# Editing a nanobody against a GNAT family acetyltransferase

The target was an acetyltransferase (GNAT) family protein from Bacillota.

Target sequence: MKFEPIDIKKHRDYIILFRRDSFVVSFGTDEEFGDEEEYLNWIKASASEFPDGFVMAWEDEIPIGQIELTIRKYEGKTIGYTNLYYLIPEKRGLGLGKELHRYALQFFRKHGISEYHLRVSPSNQ

Starting nanobody, numbered sequentially along the chain: QVQLQESGGGLVQAGGSLRLSCAASGNTFEINGIGWYRQAPGKEREFVAAIVEEGFTAYADSVKGRFTISRDNAKNTVYLQMNSLKPEDTAVYYCASDGLEYWGQGTQVTVSS

This is the structural model for those sequences.
Amino acid sequence: MKFEPIDIKKHRDYIILFRRDSFVVSFGTDEEFGDEEEYLNWIKASASEFPDGFVMAWEDEIPIGQIELTIRKYEGKTIGYTNLYYLIPEKRGLGLGKELHRYALQFFRKHGISEYHLRVSPSNQ
Amino acid sequence: QVQLQESGGGLVQAGGSLRLSCAASGNTFEINGIGWYRQAPGKEREFVAAIVEEGFTAYADSVKGRFTISRDNAKNTVYLQMNSLKPEDTAVYYCASDGLEYWGQGTQVTVSS
């Protein structure tokens, strides 16, 4: 599994598809999620500071997942946060969620974050 | 540990409005989003609306344009504004965390014709 920064211009459709499918996994709905442009603008703005927090996962040039990580101020502390762990359905239940988790831990350590809140989403079992 | 508590249910005439609240307490860092679900007597529980921490939302087709989900991060509270209510909206409404791990106790909504 290889992680590369999200490229909105090249992979817009995958980015939207993966986030929409994350709602299926998290809430059991395949309905249209909100404003797609608002989401993409949020990625662009958030990734401007930490591009390595917004990555797509690849196998053999095929996109198989997505990770979104932020670093936020909360009550005077700087805290790491996992906004999205996503794997396509075909890659779930294979233990690949541990690789997403390992990437997130490395990212937080790389950026000097000692306090972080990590959640394993159902999509990365 | 996270606790979720619904409030704001009640009896309302068709065409009326109600606002439900889902207050989260405990280790609220464990949750990334809140969904609303409803269950009418003798029916399966169904999805209504969801919102994630970033503010992105989803709605069931049956409630689009009538219901609005929103979030107040400072209060750790998610709201469901229900407008143009119909008798078919009568149900117990539950909030749940993403992944469906934590559930509230439910709040009754009754829409009379």

All structures and binding outcomes here were predicted by computer, not measured.

## Valine at 34, glutamine at 57

With valine in place of the binder's Ile34 and glutamine in place of Thr57, the first mutant came out behind in the prediction. In the parent sequence (the best design so far), Ile34 grazed target Phe27, and Thr57 made a backbone hydrogen bond with target Gly34. The mutant had no reliable pose, and the loss could not be assigned to either edit.

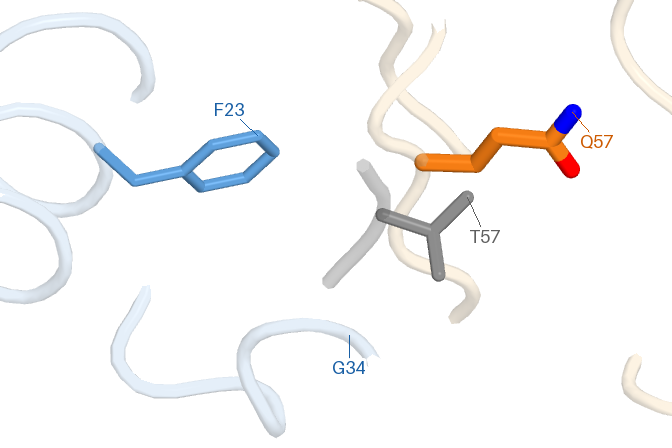
Glutamine in place of Thr57 near target Phe23 and Gly34, with the old side chain gray, the new one orange and target residues blue. These views use one predicted model apiece and draw its polar contacts as dashes; the description keeps to bonds found in a majority of the models.

## Aspartate at 30, proline at 33

Aspartate in place of Glu30 and proline in place of Gly33, both in the binder's CDR1 loop, gave much lower predicted affinity. Glu30 had no consistent partner, while Gly33 lightly touched target Phe27. Proline restricts the backbone and may have distorted the loop, but the pose was too uncertain to tell.

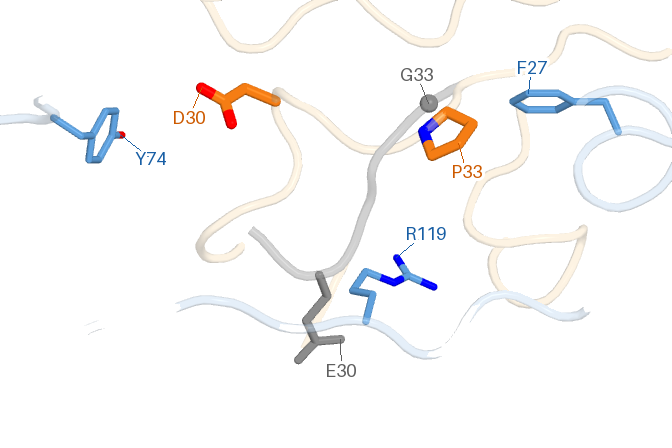
Aspartate in place of Glu30 and proline in place of Gly33, overlaid on the earlier pose with target Phe27, Tyr74 and Arg119.

## Methionine at 29, valine at 51

Methionine in place of Phe29, with valine in place of Ile51, was predicted to impair binding. Phe29 had rested against target Tyr74 and His117, whereas Ile51 only brushed target Phe27. No dependable pose emerged. Flexible methionine may suit those rings less well than phenylalanine, though this pair could not prove it.

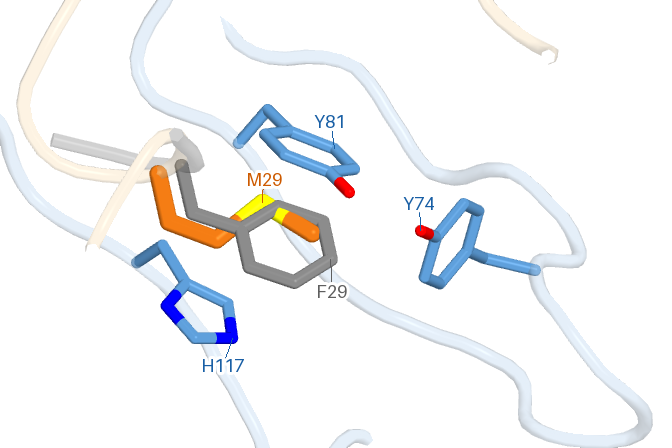
Methionine in place of Phe29, near target Tyr74, Tyr81 and His117.

## Leucine at 98

Leucine in place of the binder's Asp98 came out far behind in the prediction. This CDR3 aspartate had packed against target Phe27, so a hydrophobic replacement might seem a natural fit. Yet the model could no longer place the binder with confidence, a result the old contact did not explain.

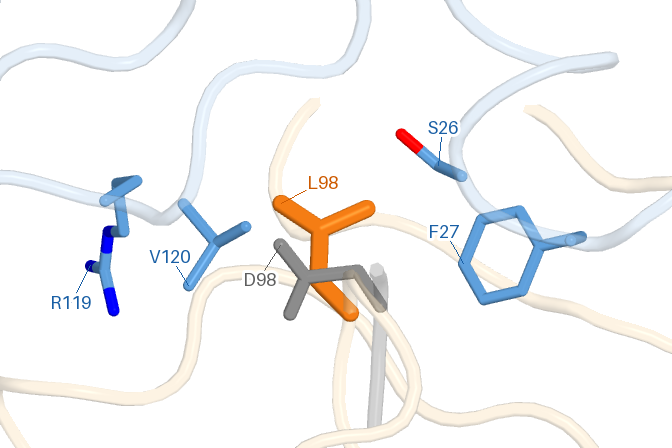
Leucine in place of Asp98, near target Ser26, Phe27 and Arg119.

## Leucine at 59, tyrosine at 98

Predicted affinity was also much lower with leucine in place of Tyr59 and tyrosine in place of Asp98. Tyr59 had skimmed target Glu31 and Glu32, and the new pose was uncertain. Both mutants lacking Asp98 had now fared badly, hinting that its small size or charge mattered.

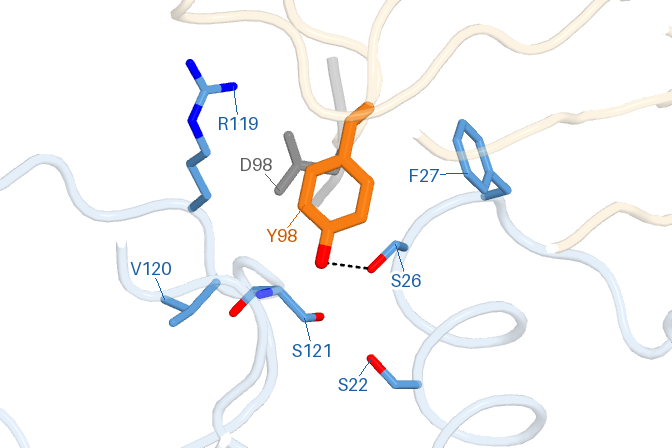
Tyrosine in place of Asp98, near target Ser26, Phe27 and Arg119.

## Glutamate at 33

Glutamate in place of the binder's Gly33 was predicted to impair binding severely. It put a long, charged side chain where glycine had just reached target Phe27. Crowding or an unfavorable setting for the charge could have been responsible, but there was no trustworthy pose to check.

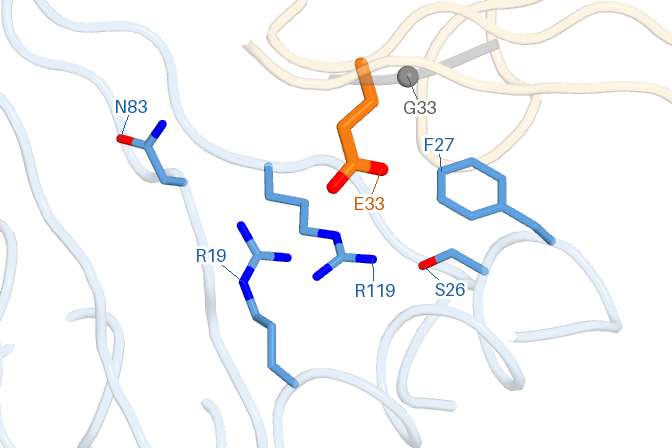
Glutamate in place of Gly33, near target Phe27, Asn83 and Arg119.

## Valine at 50, isoleucine at 56

A mutant with valine in place of Ala50 and isoleucine in place of Phe56 came out behind in the prediction. In the binder's CDR2, Ala50 had sat against target Phe27, and Phe56 against target Tyr39 and Trp42. Adding bulk at one site and removing a ring at the other left the pose unresolved.

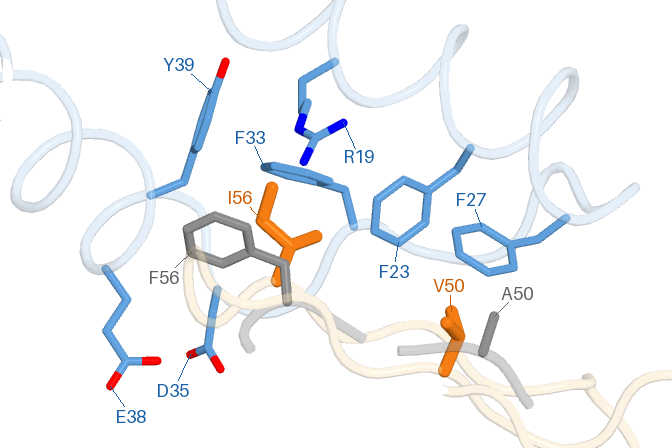
Valine in place of Ala50 and isoleucine in place of Phe56, near target Phe23, Phe27 and Tyr39.

## Alanine at 33

With alanine in place of the binder's Gly33, predicted affinity was lower. The penalty was milder than with glutamate, but even one added methyl group left no convincing pose. The position probably needed glycine's lack of bulk beside target Phe27, or its backbone freedom.

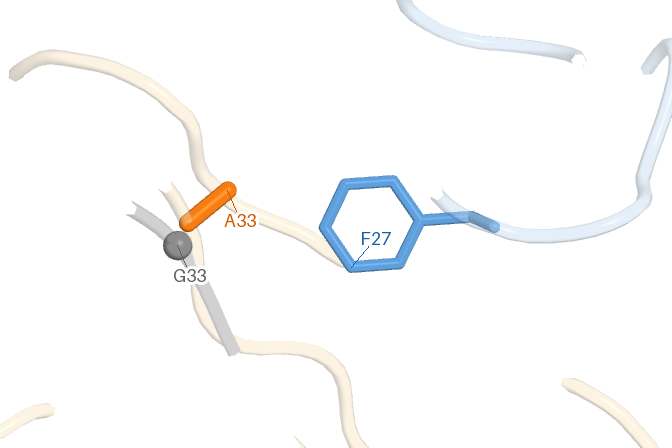
Alanine in place of Gly33, beside target Phe27.

## Asparagine at 34, proline at 100

Asparagine in place of Ile34, plus proline in place of Leu100, fell far behind in the prediction. These binder residues had only light contact with target Phe27 and Ser26, respectively. Losing their hydrophobic side chains may have disturbed the nanobody's own structure, although the uncertain pose left that open.

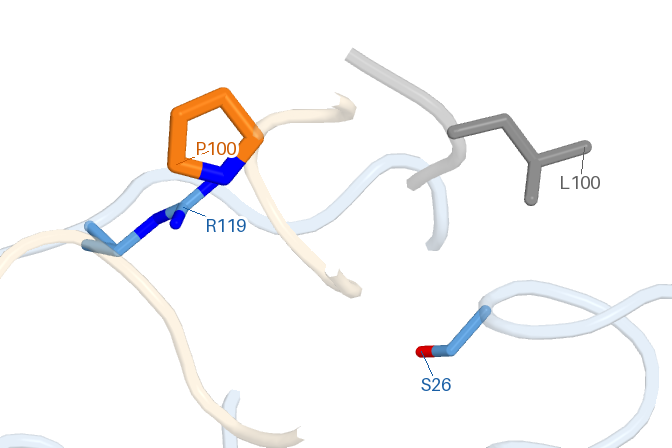
Proline in place of Leu100, overlaid on the earlier pose with target Ser26 and Arg119.

## Valine at 50

On its own, valine in place of the binder's Ala50 was predicted to impair binding sharply. No reliable pose remained. Alanine's methyl group had packed against target Phe27, and branched valine was plausibly too large for that space.

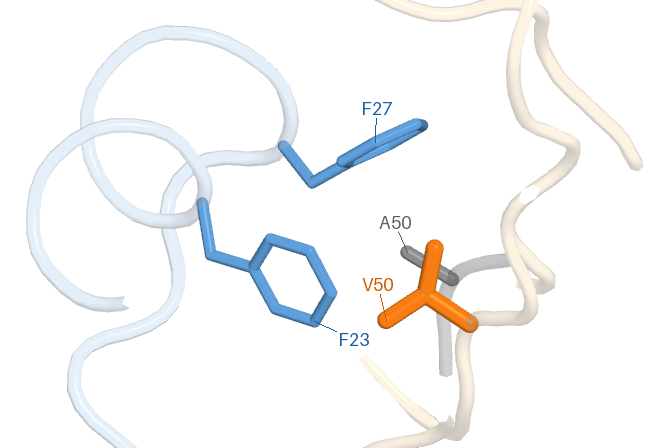
Valine in place of Ala50, near target Phe23 and Phe27.

## Threonine at 56

Threonine in place of the binder's Phe56 came out ahead in the prediction. The old ring had leaned on target Tyr39 and Trp42, while threonine packed against target Phe23 and Phe33. Elsewhere, binder Asn32 gained a hydrogen bond to the backbone of target Asn83, and binder Glu54 stopped packing on that residue. The smaller side chain may have let the binder settle differently. This mutant became the parent sequence.

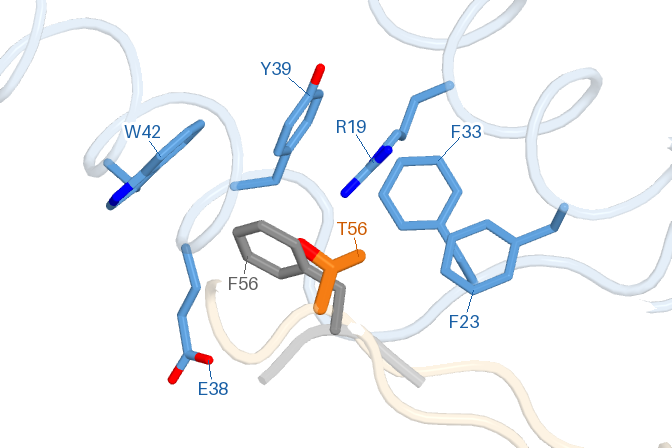
Threonine in place of Phe56, near target Phe23, Phe33, Tyr39 and Trp42.

## Isoleucine at 28 and 53

Predicted affinity was higher with isoleucine in place of both Thr28 and Glu53. Thr28 had lacked a steady partner, but Ile28 packed against target Tyr74. Ile53 gave up glutamate's salt bridge to target Arg72 and its contact with target Tyr81, while still packing on the arginine. Binder Phe29 also gained packing against target Tyr74, Ile79 and Tyr81.

Better hydrophobic contact with these strand residues may have outweighed the lost salt bridge, though neither edit was tested alone. Both were carried forward.

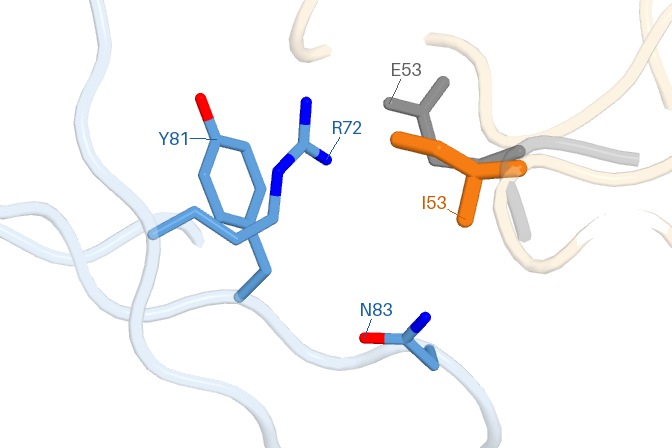
Isoleucine in place of Glu53, near target Arg72, Tyr81 and Asn83.

## Phenylalanine at 50, tryptophan at 97

Phenylalanine in place of Ala50 and tryptophan in place of Ser97 came out far behind in the prediction, with no settled pose. In the parent sequence, Ala50 fitted against target Phe23 and Phe27, and Ser97 grazed target Ser26 and Phe27. Large rings probably crowded this helix, consistent with the result for valine at 50.

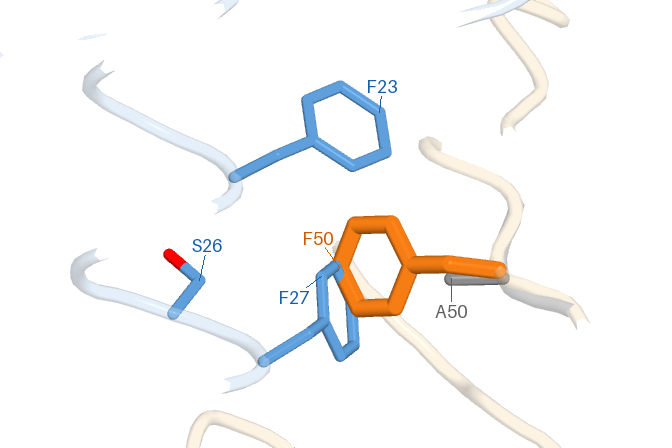
Phenylalanine in place of Ala50, overlaid on the earlier pose with target Phe23, Ser26 and Phe27.

## Leucine at 34, tryptophan at 59

Leucine in place of Ile34, together with tryptophan in place of Tyr59, was predicted to improve binding. Leu34 touched target Phe27 as lightly as isoleucine had. Trp59, however, packed on target Glu32 and formed a backbone-to-backbone hydrogen bond with it, where tyrosine had barely reached. Binder Asp61 gained packing on target Glu31, while binder Val52 lost its packing on target Phe27.

The broader ring may have helped secure this target loop, but leucine could also have contributed. Both edits joined the parent sequence.

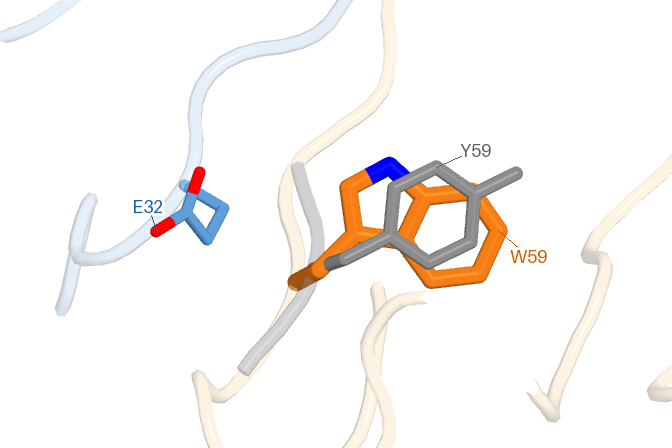
Tryptophan in place of Tyr59, beside target Glu32.

## Valine at 29, proline at 58

With valine in place of Phe29 and proline in place of Ala58, predicted affinity was much lower. Phe29 had nestled among target Tyr74, Ile79, Tyr81 and His117, with its backbone hydrogen-bonded to target Arg119. Ala58 had packed on target Phe23. The mutant's pose was unreliable: valine may have underfilled the aromatic site, or proline may have disrupted the neighboring backbone bonds.

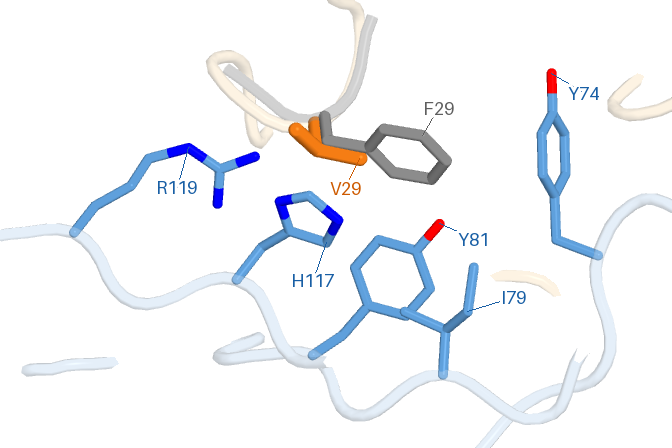
Valine in place of Phe29, overlaid on the earlier pose with target Tyr74, Ile79, Tyr81 and His117.

## Aspartate at 28, alanine at 97

Aspartate in place of Ile28 and alanine in place of Ser97 were together predicted to impair binding greatly. Asp28 lost isoleucine's packing on target Tyr74 and only brushed target His117. Ala97 still grazed target Phe27, but no longer Ser26. Binder Phe29 and Asp61 lost their packing on target Tyr81 and Glu31, respectively.

New contacts, including a salt bridge from binder Glu30 to target Arg72, evidently did not compensate. A charge beside Tyr74 was a plausible culprit, though the edits were not separated.

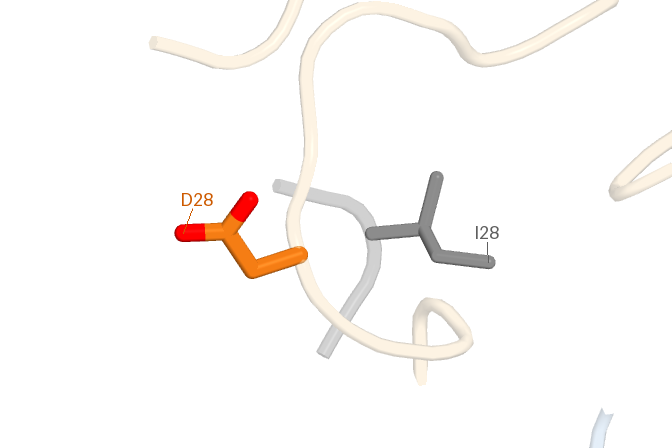
Aspartate in place of Ile28, with the old binder overlaid on the new pose and no target residue near enough to draw.

## Lysine at 30

Lysine in place of the binder's Glu30 left predicted affinity essentially unchanged. Either side chain only just reached target Arg119, which may be why reversing the charge mattered so little. New hydrogen bonds from binder Ile31 and Asn32 to target Tyr81 brought no clear gain, and the parent sequence stayed as it was.

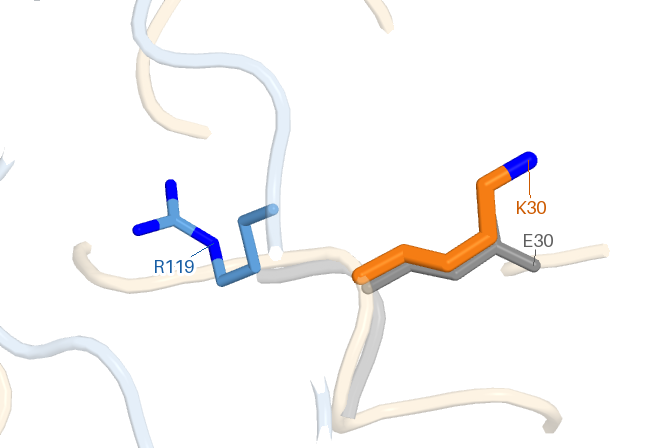
Lysine in place of Glu30, near target Arg119.

## The final design

The best design carried Ile28, Leu34, Ile53, Thr56 and Trp59. It came out far ahead of the starting nanobody in the prediction, with a confidently modelled interface.

Final sequence: QVQLQESGGGLVQAGGSLRLSCAASGNIFEINGLGWYRQAPGKEREFVAAIVIEGTTAWADSVKGRFTISRDNAKNTVYLQMNSLKPEDTAVYYCASDGLEYWGQGTQVTVSS

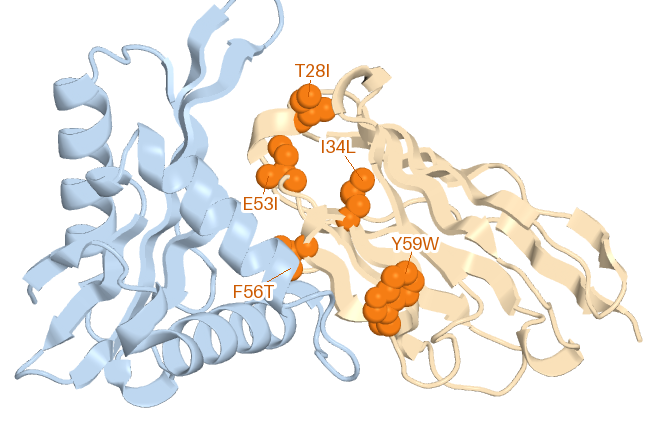
The final complex, with the target pale blue, the binder pale orange and side chains that differ from the start as orange spheres.

## What the target wants from a binder

Around the target's helical Phe23 and Phe27, the predictions favored small binder residues: glycine at 33, alanine at 50 and threonine at 56. Binder Phe47, Val52, Ala58 and Asp98 completed the packing. Binder Tyr37 and Gly99 hydrogen-bonded to the helix backbone, and Glu54 formed a salt bridge with target Arg19.

On the target's strands, the favored designs offered hydrophobic side chains: Phe29 among Tyr74, Ile79, Tyr81 and His117, Ile28 against Tyr74, and Ile53 against Arg72. Along the target's acidic loop, they used backbone hydrogen bonds from binder positions 57, 59 and 61, with Trp59 packing on Glu32 and Lys64 pairing with its charge.

The predictions argued most clearly against enlarging binder Gly33 or Ala50, or swapping Asp98 for a hydrophobic residue. Paired edits also cautioned against losing the ring at 29, putting a negative charge at 28, or introducing proline near the interface.